User: I want to learn what improves a nanobody against one target, a hydrogenase expression/formation protein from Hyphomicrobiales, or possibly one domain of it. Residue numbers simply count along each chain.
Target sequence: MSTALINALAERHGLAVVNEAMVDSFLDAHEHTLLFFPGDAERLVESSDAAVILGELMKVFGDRIAPALVDKASERLLQRRYRFTAFPAMVFLRGRGYLGCITRLLDWQDYLGEIEALLGRDVSEPPPFRMPATQHPQGLPNGSRFDASSGDMP
Starting nanobody, 119 residues: QVQLVESGGGLVQPGGSLRLSCAASGFTVSDYHMYWVRQAPGKGPEWLSHMSAKSGKTKYTDSVKGRFTISRDNAKNTLYLQMNSLKPDDTAVYYCVARQRGSLIKYYWGQGTQVTVSS

Predicted complex (target, then binder):
Amino acid sequence: MSTALINALAERHGLAVVNEAMVDSFLDAHEHTLLFFPGDAERLVESSDAAVILGELMKVFGDRIAPALVDKASERLLQRRYRFTAFPAMVFLRGRGYLGCITRLLDWQDYLGEIEALLGRDVSEPPPFRMPATQHPQGLPNGSRFDASSGDMP
Amino acid sequence: QVQLVESGGGLVQPGGSLRLSCAASGFTVSDYHMYWVRQAPGKGPEWLSHMSAKSGKTKYTDSVKGRFTISRDNAKNTLYLQMNSLKPDDTAVYYCVARQRGSLIKYYWGQGTQVTVSS
């Protein structure tokens, strides 16, 4: 699957496209958003699967969550902002506040459960860069804003 | 079949006011999420305001909060944007945008109306 296929789906479906400069205006316009980061659709089979799953998720959550596609040029800048490490990714926000992300394909029930949990969560900072849990010593300064959602994803 | 037609754009002086209209057809405006989005030359689209389907709850981006007001008239099936305290930076093409409730991710765009704020 190619970048051209993802772009054609966005044009055919009319999916909103955001760049780094204007993403905050999209976030301000909604209570909850999903930013979709397809990554390299020509190399990642998962990107096409995630795009299909996004369409099905919006049948369930479209009244509560507004989706947008992150344009290719902005993916790395916004990846650094939201501190996720894998593509494709779905980042969930309340206003400009971070709720969490999903960076792997899940079973359908796990998507539903995970998204409901994210929607019920307080906003937080995206996770810091972390060494694996087995490394020692491993401490972030206690800023009190990093919670369990900044740990390993399921 | 879904159509959105913007009107009310034009030339206005800094500090002035303007009211944009968006006549909707093919759907009931209160059943869709409705937006105003603008695009200045050389910039990406800036999402200014949202009125939620069903509830009619409104939200605004920081650059227009307090100056612009989104509203609708369900009897006329029309969305409005009241723009006050206009600045040259507000010069752009303004689009009415609609998104159906529920299962669709599609945003429907009007043709746009030009707003020019200049002294």
């Amino acid at each position: 699957m190619s970048t051209a296929l993802i772009n054609a789906l966005a044009e055919r479906h009319g999916l909103a496209v955001v760049n780094e400069a204007m993403v905050d205006s999209f976030l301000d316009a909604h209570e909850h958003t999903l930013l979709f980061f397809p990554g390299d659709a020509e190399r990642l089979v998962e990107s096409s699967d995630a795009a299909v799953i996004l369409g099905e998720l919006m049948k369930v959550f479209g009244d509560r969550i507004a989706p947008a596609l992150v344009d290719k040029a902005s993916e790395r800048l916004l990846q650094r902002r939201y501190r996720f490490t894998a593509f494709p990714a779905m980042v969930f926000l309340r206003g400009r506040g971070y709720l969490g992300c999903i960076t792997r394909l899940l079973d359908w029930q796990d998507y539903l459960g995970e998204i409901e949990a994210l929607l019920g969560r307080d906003v937080s900072e995206p996770p810091p860069f972390r060494m694996p849990a087995t490394q020692h010593p491993q401490g972030l300064p206690n800023g009190s804003r990093f919670d369990a959602s900044s740990g390993d994803m399921p | 079949q879904v159509q959105l037609v913007e009107s009310g754009g034009g030339l206005v002086q800094p500090g002035g006011s303007l009211r944009l209209s968006c006549a909707a057809s093919g759907f009931t405006v209160s059943d869709y999420h409705m937006y105003w989005v603008r695009q200045a030359p050389g910039k990406g689209p800036e999402w200014l305001s949202h009125m939620s389907a069903k509830s009619g709850k409104t939200k605004y981006t920081d650059s227009v909060k307090g100056r612009f007001t989104i509203s609708r008239d369900n009897a006329k099936n029309t969305l409005y944007l009241q723009m006050n305290s206009l600045k040259p930076d507000d010069t752009a093409v303004y689009y009415c945008v609609a998104r159906q409730r529920g299962s669709l991710i599609k945003y429907y765009w009007g043709q746009g109306t030009q707003v020019t704020v200049s002294s």
How does this binder sit before any edit?

Advisor: Both the poses and the binding changes here come from a structure prediction model, not from the lab. In the modelled pose, the binder's CDR3 does much of the work. Its I105 packs on target H13, L15, M58 and P67, while its Y107 lies along target G14, L15 and A16. Binder R99 hydrogen-bonds to the backbone of target G62, and binder R101 forms a salt bridge with target D63. From CDR1, Y35 reaches target H30. From CDR2, H50 and K59 cover the stretch around target A29. Framework residues join in too: W47 packs on target A16, S25 and F26, and D62 pairs with target R96.

User: Start with CDR1. How does the Y35F candidate stack up against the working design on binding?

Advisor: Well behind it, by prediction, so Y35 stays. Y35 both packs on target H30 and hydrogen-bonds to it. F35 keeps the packing but has no hydroxyl, so the hydrogen bond goes. That loss is the likely reason, though contacts also thin out elsewhere, including the backbone hydrogen bond between binder Y107 and target G14.

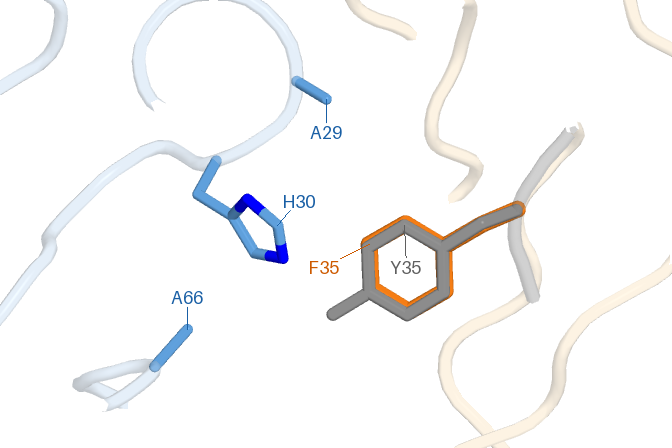
Y35F beside target residues A29, H30 and A66, with the old side chain in gray, the new one in orange and the target in blue. Dashes in these pictures mark polar contacts in a single prediction; the discussion ignores those that don't recur across predictions.

User: Now three CDR3 edits together: R101K, G102A and Y107H. Keep or toss, binding-wise?

Advisor: Toss; predicted binding worsens greatly. In the working design, R101 has its salt bridge with target D63, G102 gives that same aspartate a backbone hydrogen bond, and Y107 packs on target G14, L15 and A16 while bonding to the backbone of P67. The model finds no trustworthy pose for the triple variant, so its new contacts can't be read, and nothing here shows which edit does the harm.

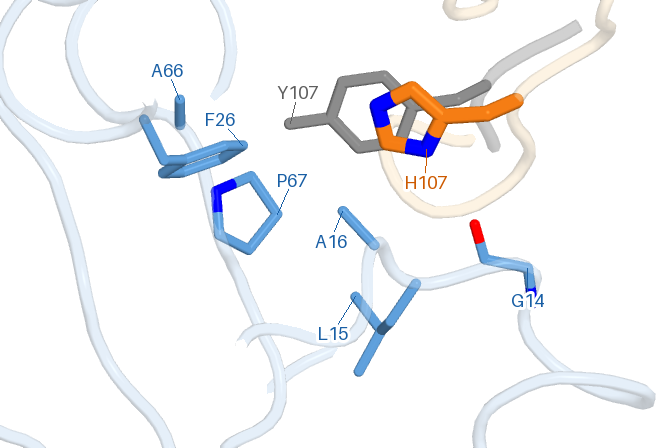
Y107H, one of the three edits, near target residues G14, L15, A16, F26, A66 and P67.

User: Take position 107 alone, then. If Y107S were made, would you call the result a stronger or weaker binder?

Advisor: Much weaker, as predicted. Again the model can't settle on a pose. Y107 offers a broad ring to target G14, L15 and A16, plus a hydrogen bond to the backbone of P67. Serine is small and polar, so it probably leaves that mostly greasy surface poorly covered. The working design is still the starting one.

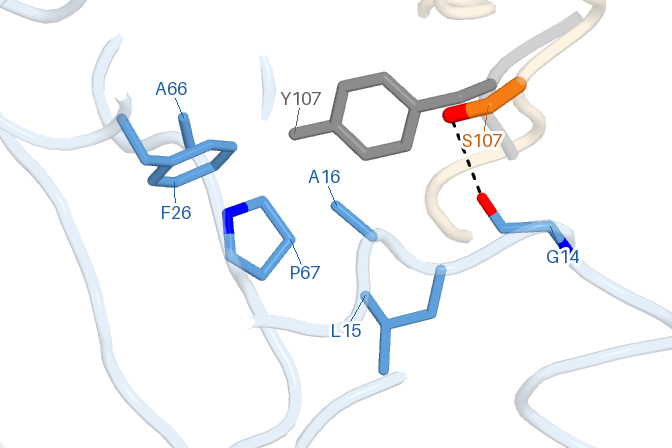
Y107S near target residues G14, L15, A16, F26, A66 and P67.

User: How does a candidate with I105A, K106G and Y107L stack up against the working design?

Advisor: Ahead of it, by prediction, so all three edits carry forward. The contacts don't explain why. A105 only grazes target H13, where I105 had packed on H13, L15, M58 and P67. G106 keeps the backbone hydrogen bond with target H13 but loses the lysine side chain's packing. L107 still packs on target G14 and A16, yet gives up the tyrosine's hydrogen bonds. The list of contacts shrinks while the prediction improves, and the three edits can't be credited separately.

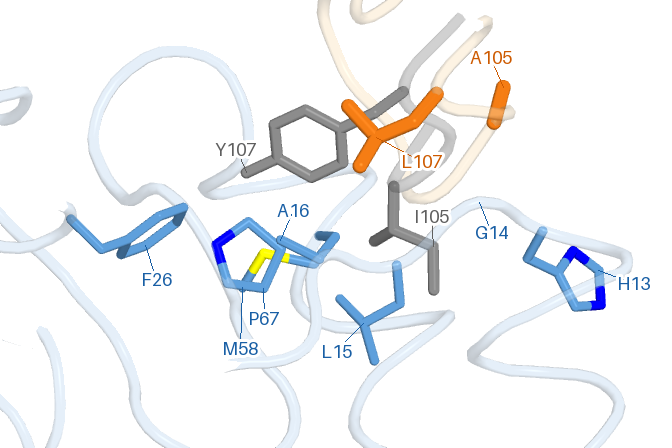
Y107L and I105A near target residues H13, G14, L15, A16, F26, M58 and P67.

User: On that new working design, Q100S, also in CDR3: keep or toss?

Advisor: Keep; predicted binding improves. Yet neither Q100 nor S100 holds a steady contact with the target. Small shifts appear elsewhere: binder H50 now packs on target H30, and A105 on target G14, while L104 loses target M58 and G106 loses its backbone hydrogen bond with target H13. These mixed changes don't account for the gain. The edit was made alone, so the credit is its own, but the mechanism stays open.

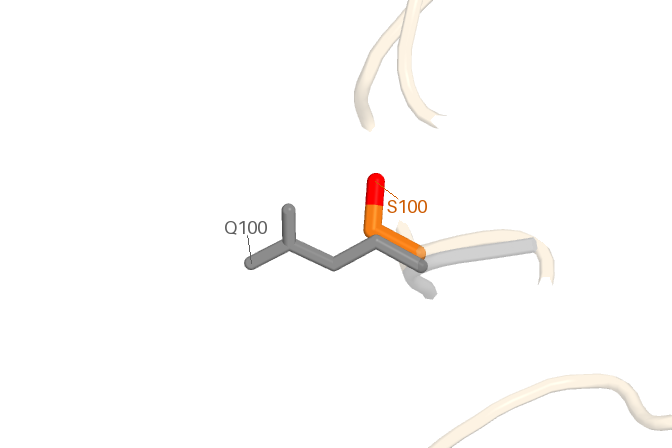
Q100S in CDR3, with no target residue close enough to be drawn.

User: Next, H50G in CDR2 together with A105Y in CDR3. Would the result be a stronger or weaker binder?

Advisor: Stronger, by prediction, and both edits join the working design. H50 had hydrogen-bonded to the backbone of target A29 and packed on A29 and H30; G50 hardly meets A29. At the other position, Y105 packs on target H13 and L15, where A105 had reached only G14. The larger aromatic side chain may well outweigh what the histidine gave up, but the pair was tested together, so neither edit can claim the gain.

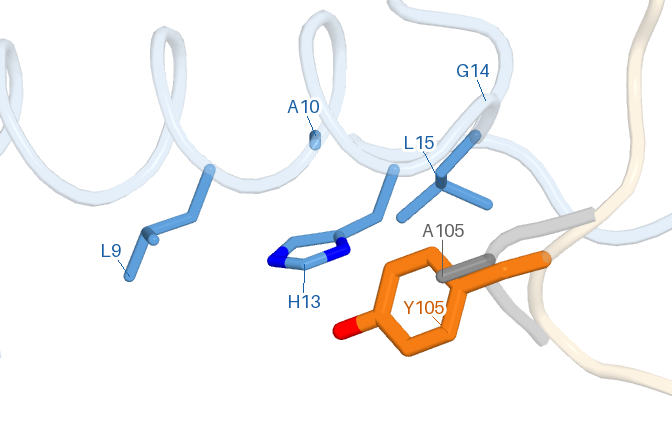
A105Y near target residues L9, A10, H13, G14 and L15.

User: How does the L107M candidate stack up against this working design?

Advisor: Behind it, in the model's view, so L107 stays. M107 still packs on target G14 and A16, much as leucine does. What disappears is a pair of backbone hydrogen bonds to target G14, one from position 107 and one from neighbouring G106. Since the greasy packing survives, losing those bonds is the likelier cause.

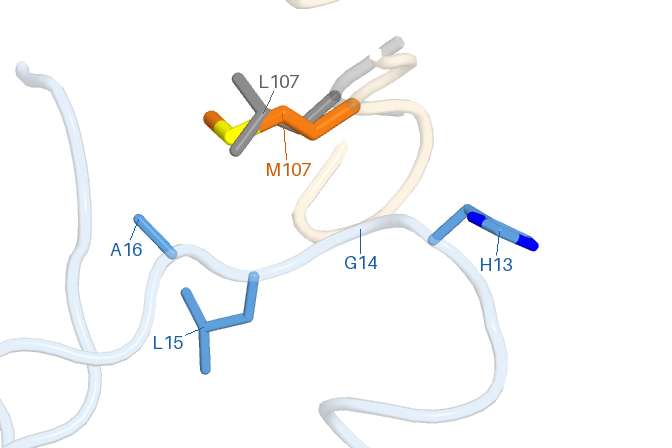
L107M near target residues H13, G14, L15 and A16.

User: L104A, a little earlier in CDR3: keep or toss?

Advisor: Toss; predicted binding worsens. L104 is packed against target L15, L54, G55, M58 and P67. A104 has no steady contact with the target at all, and the backbone hydrogen bonds from binder G106 and L107 to target G14 go as well. Alanine is probably too small to fill the greasy space that leucine occupies. Slight gains by binder K59 and D62 don't make up for it.

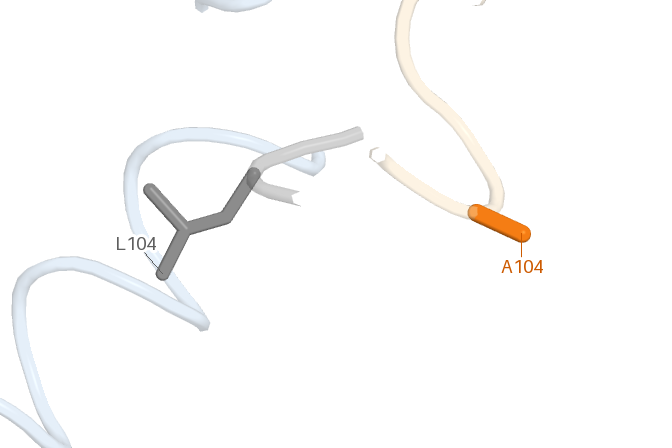
L104A, with the old binder laid onto the new pose and no target residue close enough to be drawn.

User: Back to CDR2. If K59S were made, would you call the result stronger or weaker?

Advisor: Weaker, as predicted. K59 lies across target D28, A29 and H30. S59 packs only on A29, although it picks up hydrogen bonds to the backbone of D28 and A29. Those new bonds evidently don't compensate in the prediction. A fair inference is that the site favors lysine's long, positively charged chain, with the acidic D28 and E31 of the target close by.

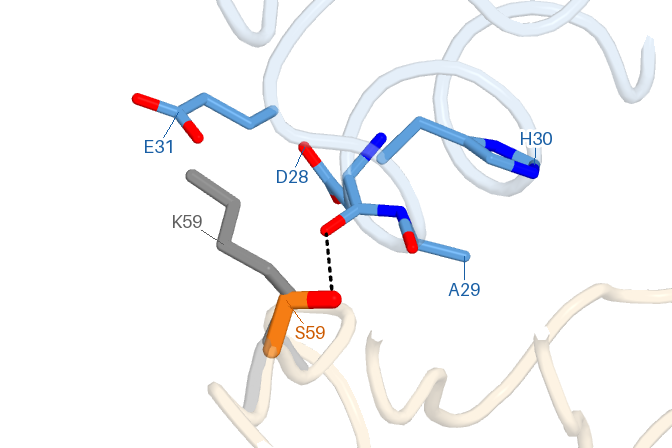
K59S near target residues D28, A29, H30 and E31.

User: How does a candidate with G102R, L104D and Y105F, all in CDR3, stack up?

Advisor: Behind the working design, by prediction. F105 actually packs more widely than Y105, reaching target L9, H13, L15, L54, G55 and M58. R102 makes only glancing contact with target K59, a residue of like charge. D104 only brushes the surface that L104 had packed against. Putting a charged side chain at that greasy spot is a plausible cause, but the three edits came together and can't be separated.

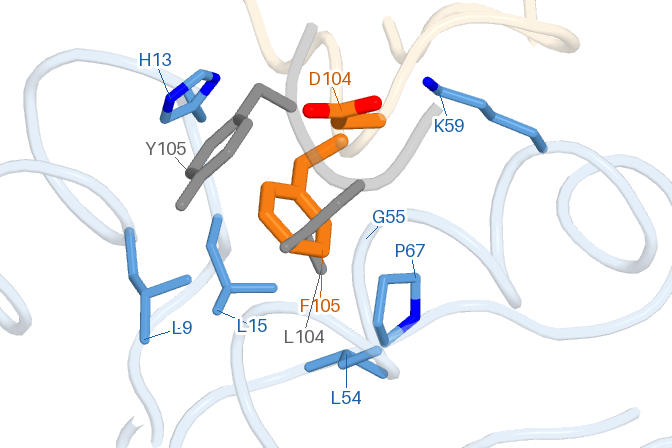
Y105F and L104D near target residues L9, H13, L15, L54, G55, K59 and P67.

User: Position 35 again, this time Y35H. Keep or toss?

Advisor: Toss; predicted binding worsens greatly, with no reliable pose left to inspect. In the working design, Y35 still packs on target H30 and hydrogen-bonds to it. Histidine is aromatic and polar, but smaller than tyrosine and without its hydroxyl. Phenylalanine, the earlier edit here, also lacks that hydroxyl, so the two results together suggest this group matters.

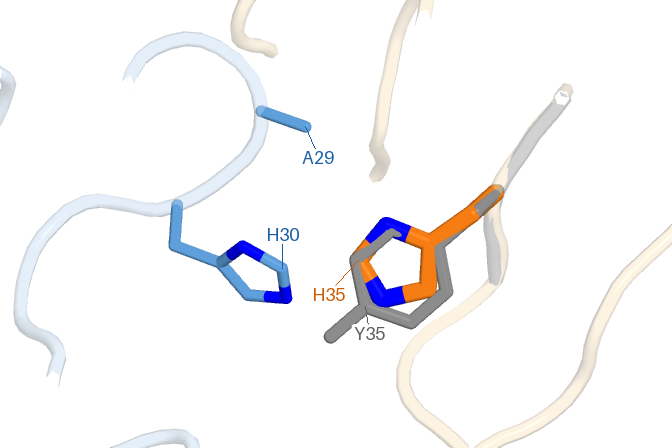
Y35H laid onto the earlier design's pose, near target residues A29 and H30.

User: Now K59H in CDR2 with R99Q in CDR3. Stronger or weaker?

Advisor: Weaker, in the prediction. H59 keeps target A29 and H30 and adds E31, but lets go of D28. Q99 only skims the target, whereas R99 had hydrogen-bonded to the backbone of target G62 and packed on A66. Binder H33 picks up a hydrogen bond to that G62 backbone, without rescuing the candidate. Glutamine's shorter, uncharged side chain may be a poor stand-in for arginine, but the paired edits leave the blame shared.

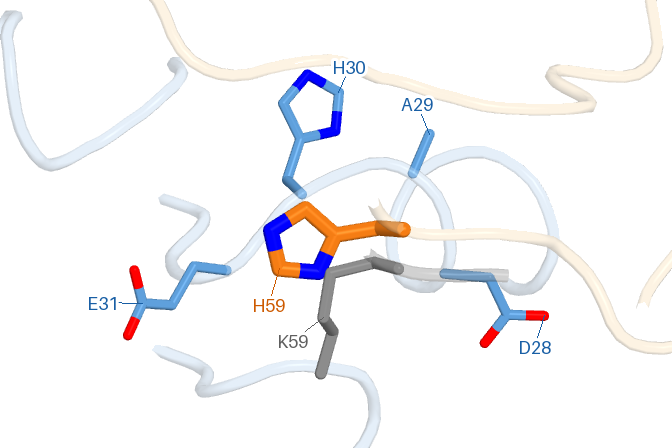
K59H near target residues D28, A29, H30 and E31.

User: How does a candidate carrying Y35F and R99S stack up against the working design?

Advisor: Far behind it, by prediction, and the model gives no dependable pose. The edits remove two anchors at once: the tyrosine hydroxyl that bonds to target H30, and the arginine that bonds to the backbone of target G62 and packs on A66. Y35F was already costly by itself in the starting design, so this result says little about R99S on its own.

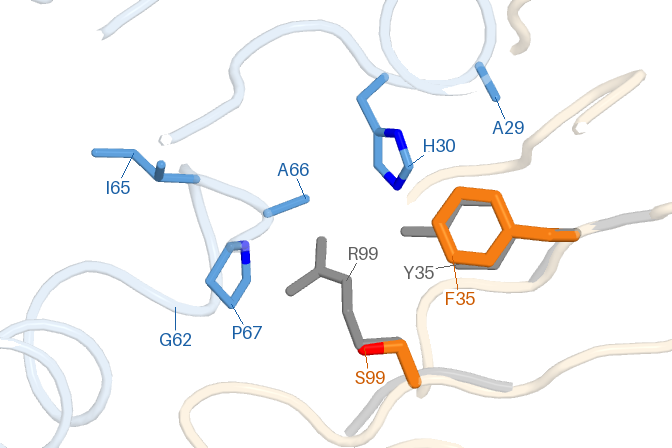
R99S and Y35F laid onto the earlier design's pose, near target residues A29, H30, G62, I65, A66 and P67.

User: What about G50H, S103D and L107W together? Keep or toss?

Advisor: Toss; binding is predicted to worsen. That is surprising from the contacts alone. H50 regains its hydrogen bond to the backbone of target A29 and packs on A29 and H30. W107 keeps its backbone bond with target G14 and packs on G14, L15, A16 and F26, more than leucine touches. D103 finds no steady partner. Meanwhile binder W47 loses target H30, K59 loses target D28, and G106 loses its backbone bond with target G14. The contacts don't settle which edit is at fault.

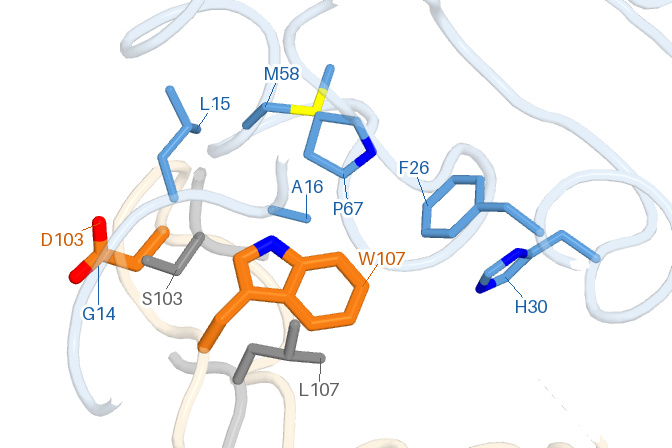
L107W and S103D near target residues G14, L15, A16, F26, H30, M58 and P67.

User: And L107I by itself: a stronger or weaker binder?

Advisor: Much weaker, as predicted. I107 packs on target G14 but no longer on A16, and the backbone hydrogen bonds from positions 106 and 107 to target G14 are both gone. Binder Y105 also loses target L15. Isoleucine is as greasy as leucine and the same size, so the side chain's shape is the probable culprit: it branches right next to the backbone.

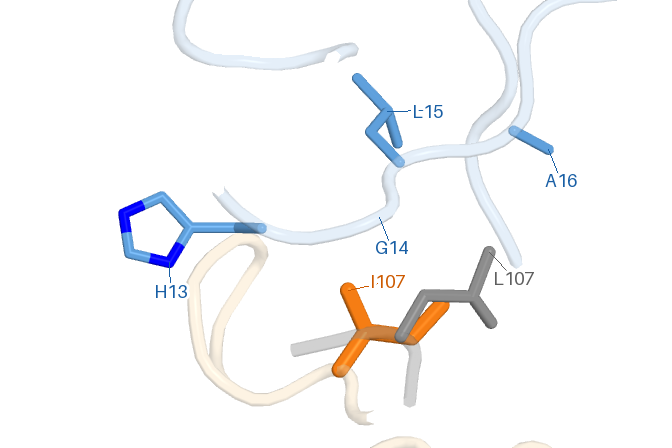
L107I near target residues H13, G14, L15 and A16.

User: R99K keeps the positive charge. How does it stack up against the working design?

Advisor: Far behind, by prediction, with no confident placement of the binder. R99 hydrogen-bonds to the backbone of target G62 and packs on A66. Since lysine carries the same charge, charge alone evidently isn't what this position needs; arginine's larger, flatter head group is probably part of it.

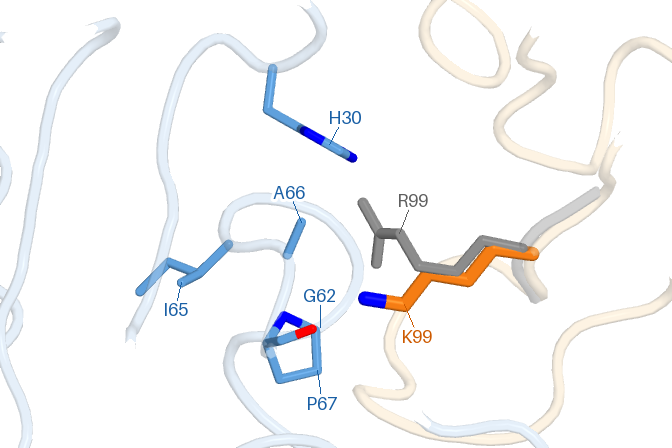
R99K laid onto the earlier design's pose, near target residues H30, G62, I65, A66 and P67.

User: G106A adds only a methyl group. Keep or toss?

Advisor: Toss; predicted binding worsens. G106 makes a backbone hydrogen bond with target G14, while A106 merely grazes target H13. The neighbours shift too: binder Y105 gains target M58 and P67, but L104 loses L15, L54 and G55. Even that small added bulk may be enough to disturb how the loop lies.

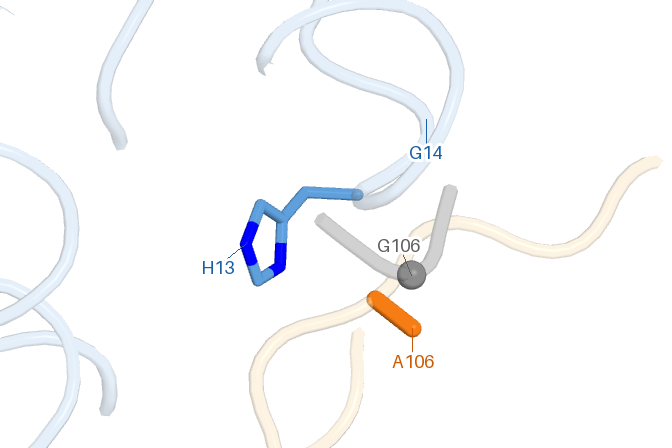
G106A near target residues H13 and G14.

User: Then G50H, Y105G and L107Y together. Stronger or weaker than the working design?

Advisor: Weaker, as predicted. H50 again bonds to the backbone of target A29 and packs on A29 and H30, and Y107 packs on target L15, A16 and P67 with a hydrogen bond to the P67 backbone. Against that, G105 barely meets the H13 and L15 that Y105 had packed on, and binder K57 loses its salt bridge with target E31. Losing the aromatic side chain at 105 may contribute, but the edits aren't separated.

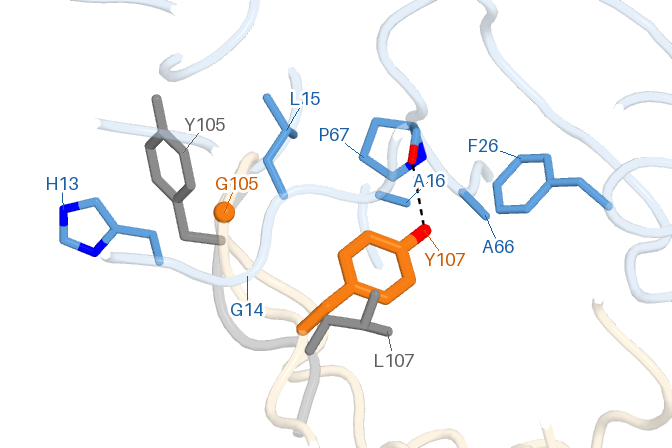
L107Y and Y105G near target residues H13, G14, L15, A16, F26 and A66, along with P67.

User: Which design comes out best overall?

Advisor: The one carrying H50G, Q100S, I105Y, K106G and L107 in place of Y107. It is predicted to bind far better than the starting nanobody, and its modelled interface is confident.
Final sequence: QVQLVESGGGLVQPGGSLRLSCAASGFTVSDYHMYWVRQAPGKGPEWLSGMSAKSGKTKYTDSVKGRFTISRDNAKNTLYLQMNSLKPDDTAVYYCVARSRGSLYGLYWGQGTQVTVSS

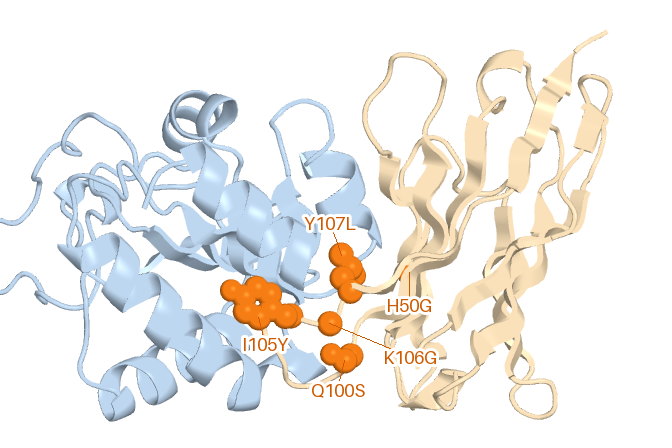
The whole final complex, with the target in pale blue, the binder in pale orange and the side chains that differ from the start as orange spheres.

User: So what does this target want from a binder?

Advisor: The predictions favor a few firm anchors around a snug, greasy CDR3. At 35, keep tyrosine, whose hydroxyl and ring both serve target H30; phenylalanine and histidine each fell far behind. At 99, keep arginine for target G62 and A66. Lysine failed badly alone, and glutamine and serine appeared only in losing combinations.

At 104, use a bulky greasy side chain against target L15, L54, G55, M58 and P67. Alanine was worse, and aspartate sat in a losing trio. At 107, leucine is the best supported choice beside target G14 and A16. Methionine and isoleucine both lost as single edits, so greasiness alone isn't enough. Serine did badly in the starting design, while histidine, tryptophan and a return to tyrosine lost only in company. At 106, glycine beats alanine and lets the backbone meet target G14.

At 59, prefer lysine near the acidic D28 and E31 of the target; serine lost alone, histidine alongside R99Q. Tyrosine at 105 and glycine at 50 arrived together, so their separate worth is uncertain, and serine at 100 helps for no visible reason. The salt bridges from binder R101 to target D63 and from binder D62 to target R96 look worth keeping, but no single edit tests them.

Avoid trimming the anchors, placing charge at 104, or assuming that more contacts mean better binding: some candidates gained contacts and were still predicted to be weaker.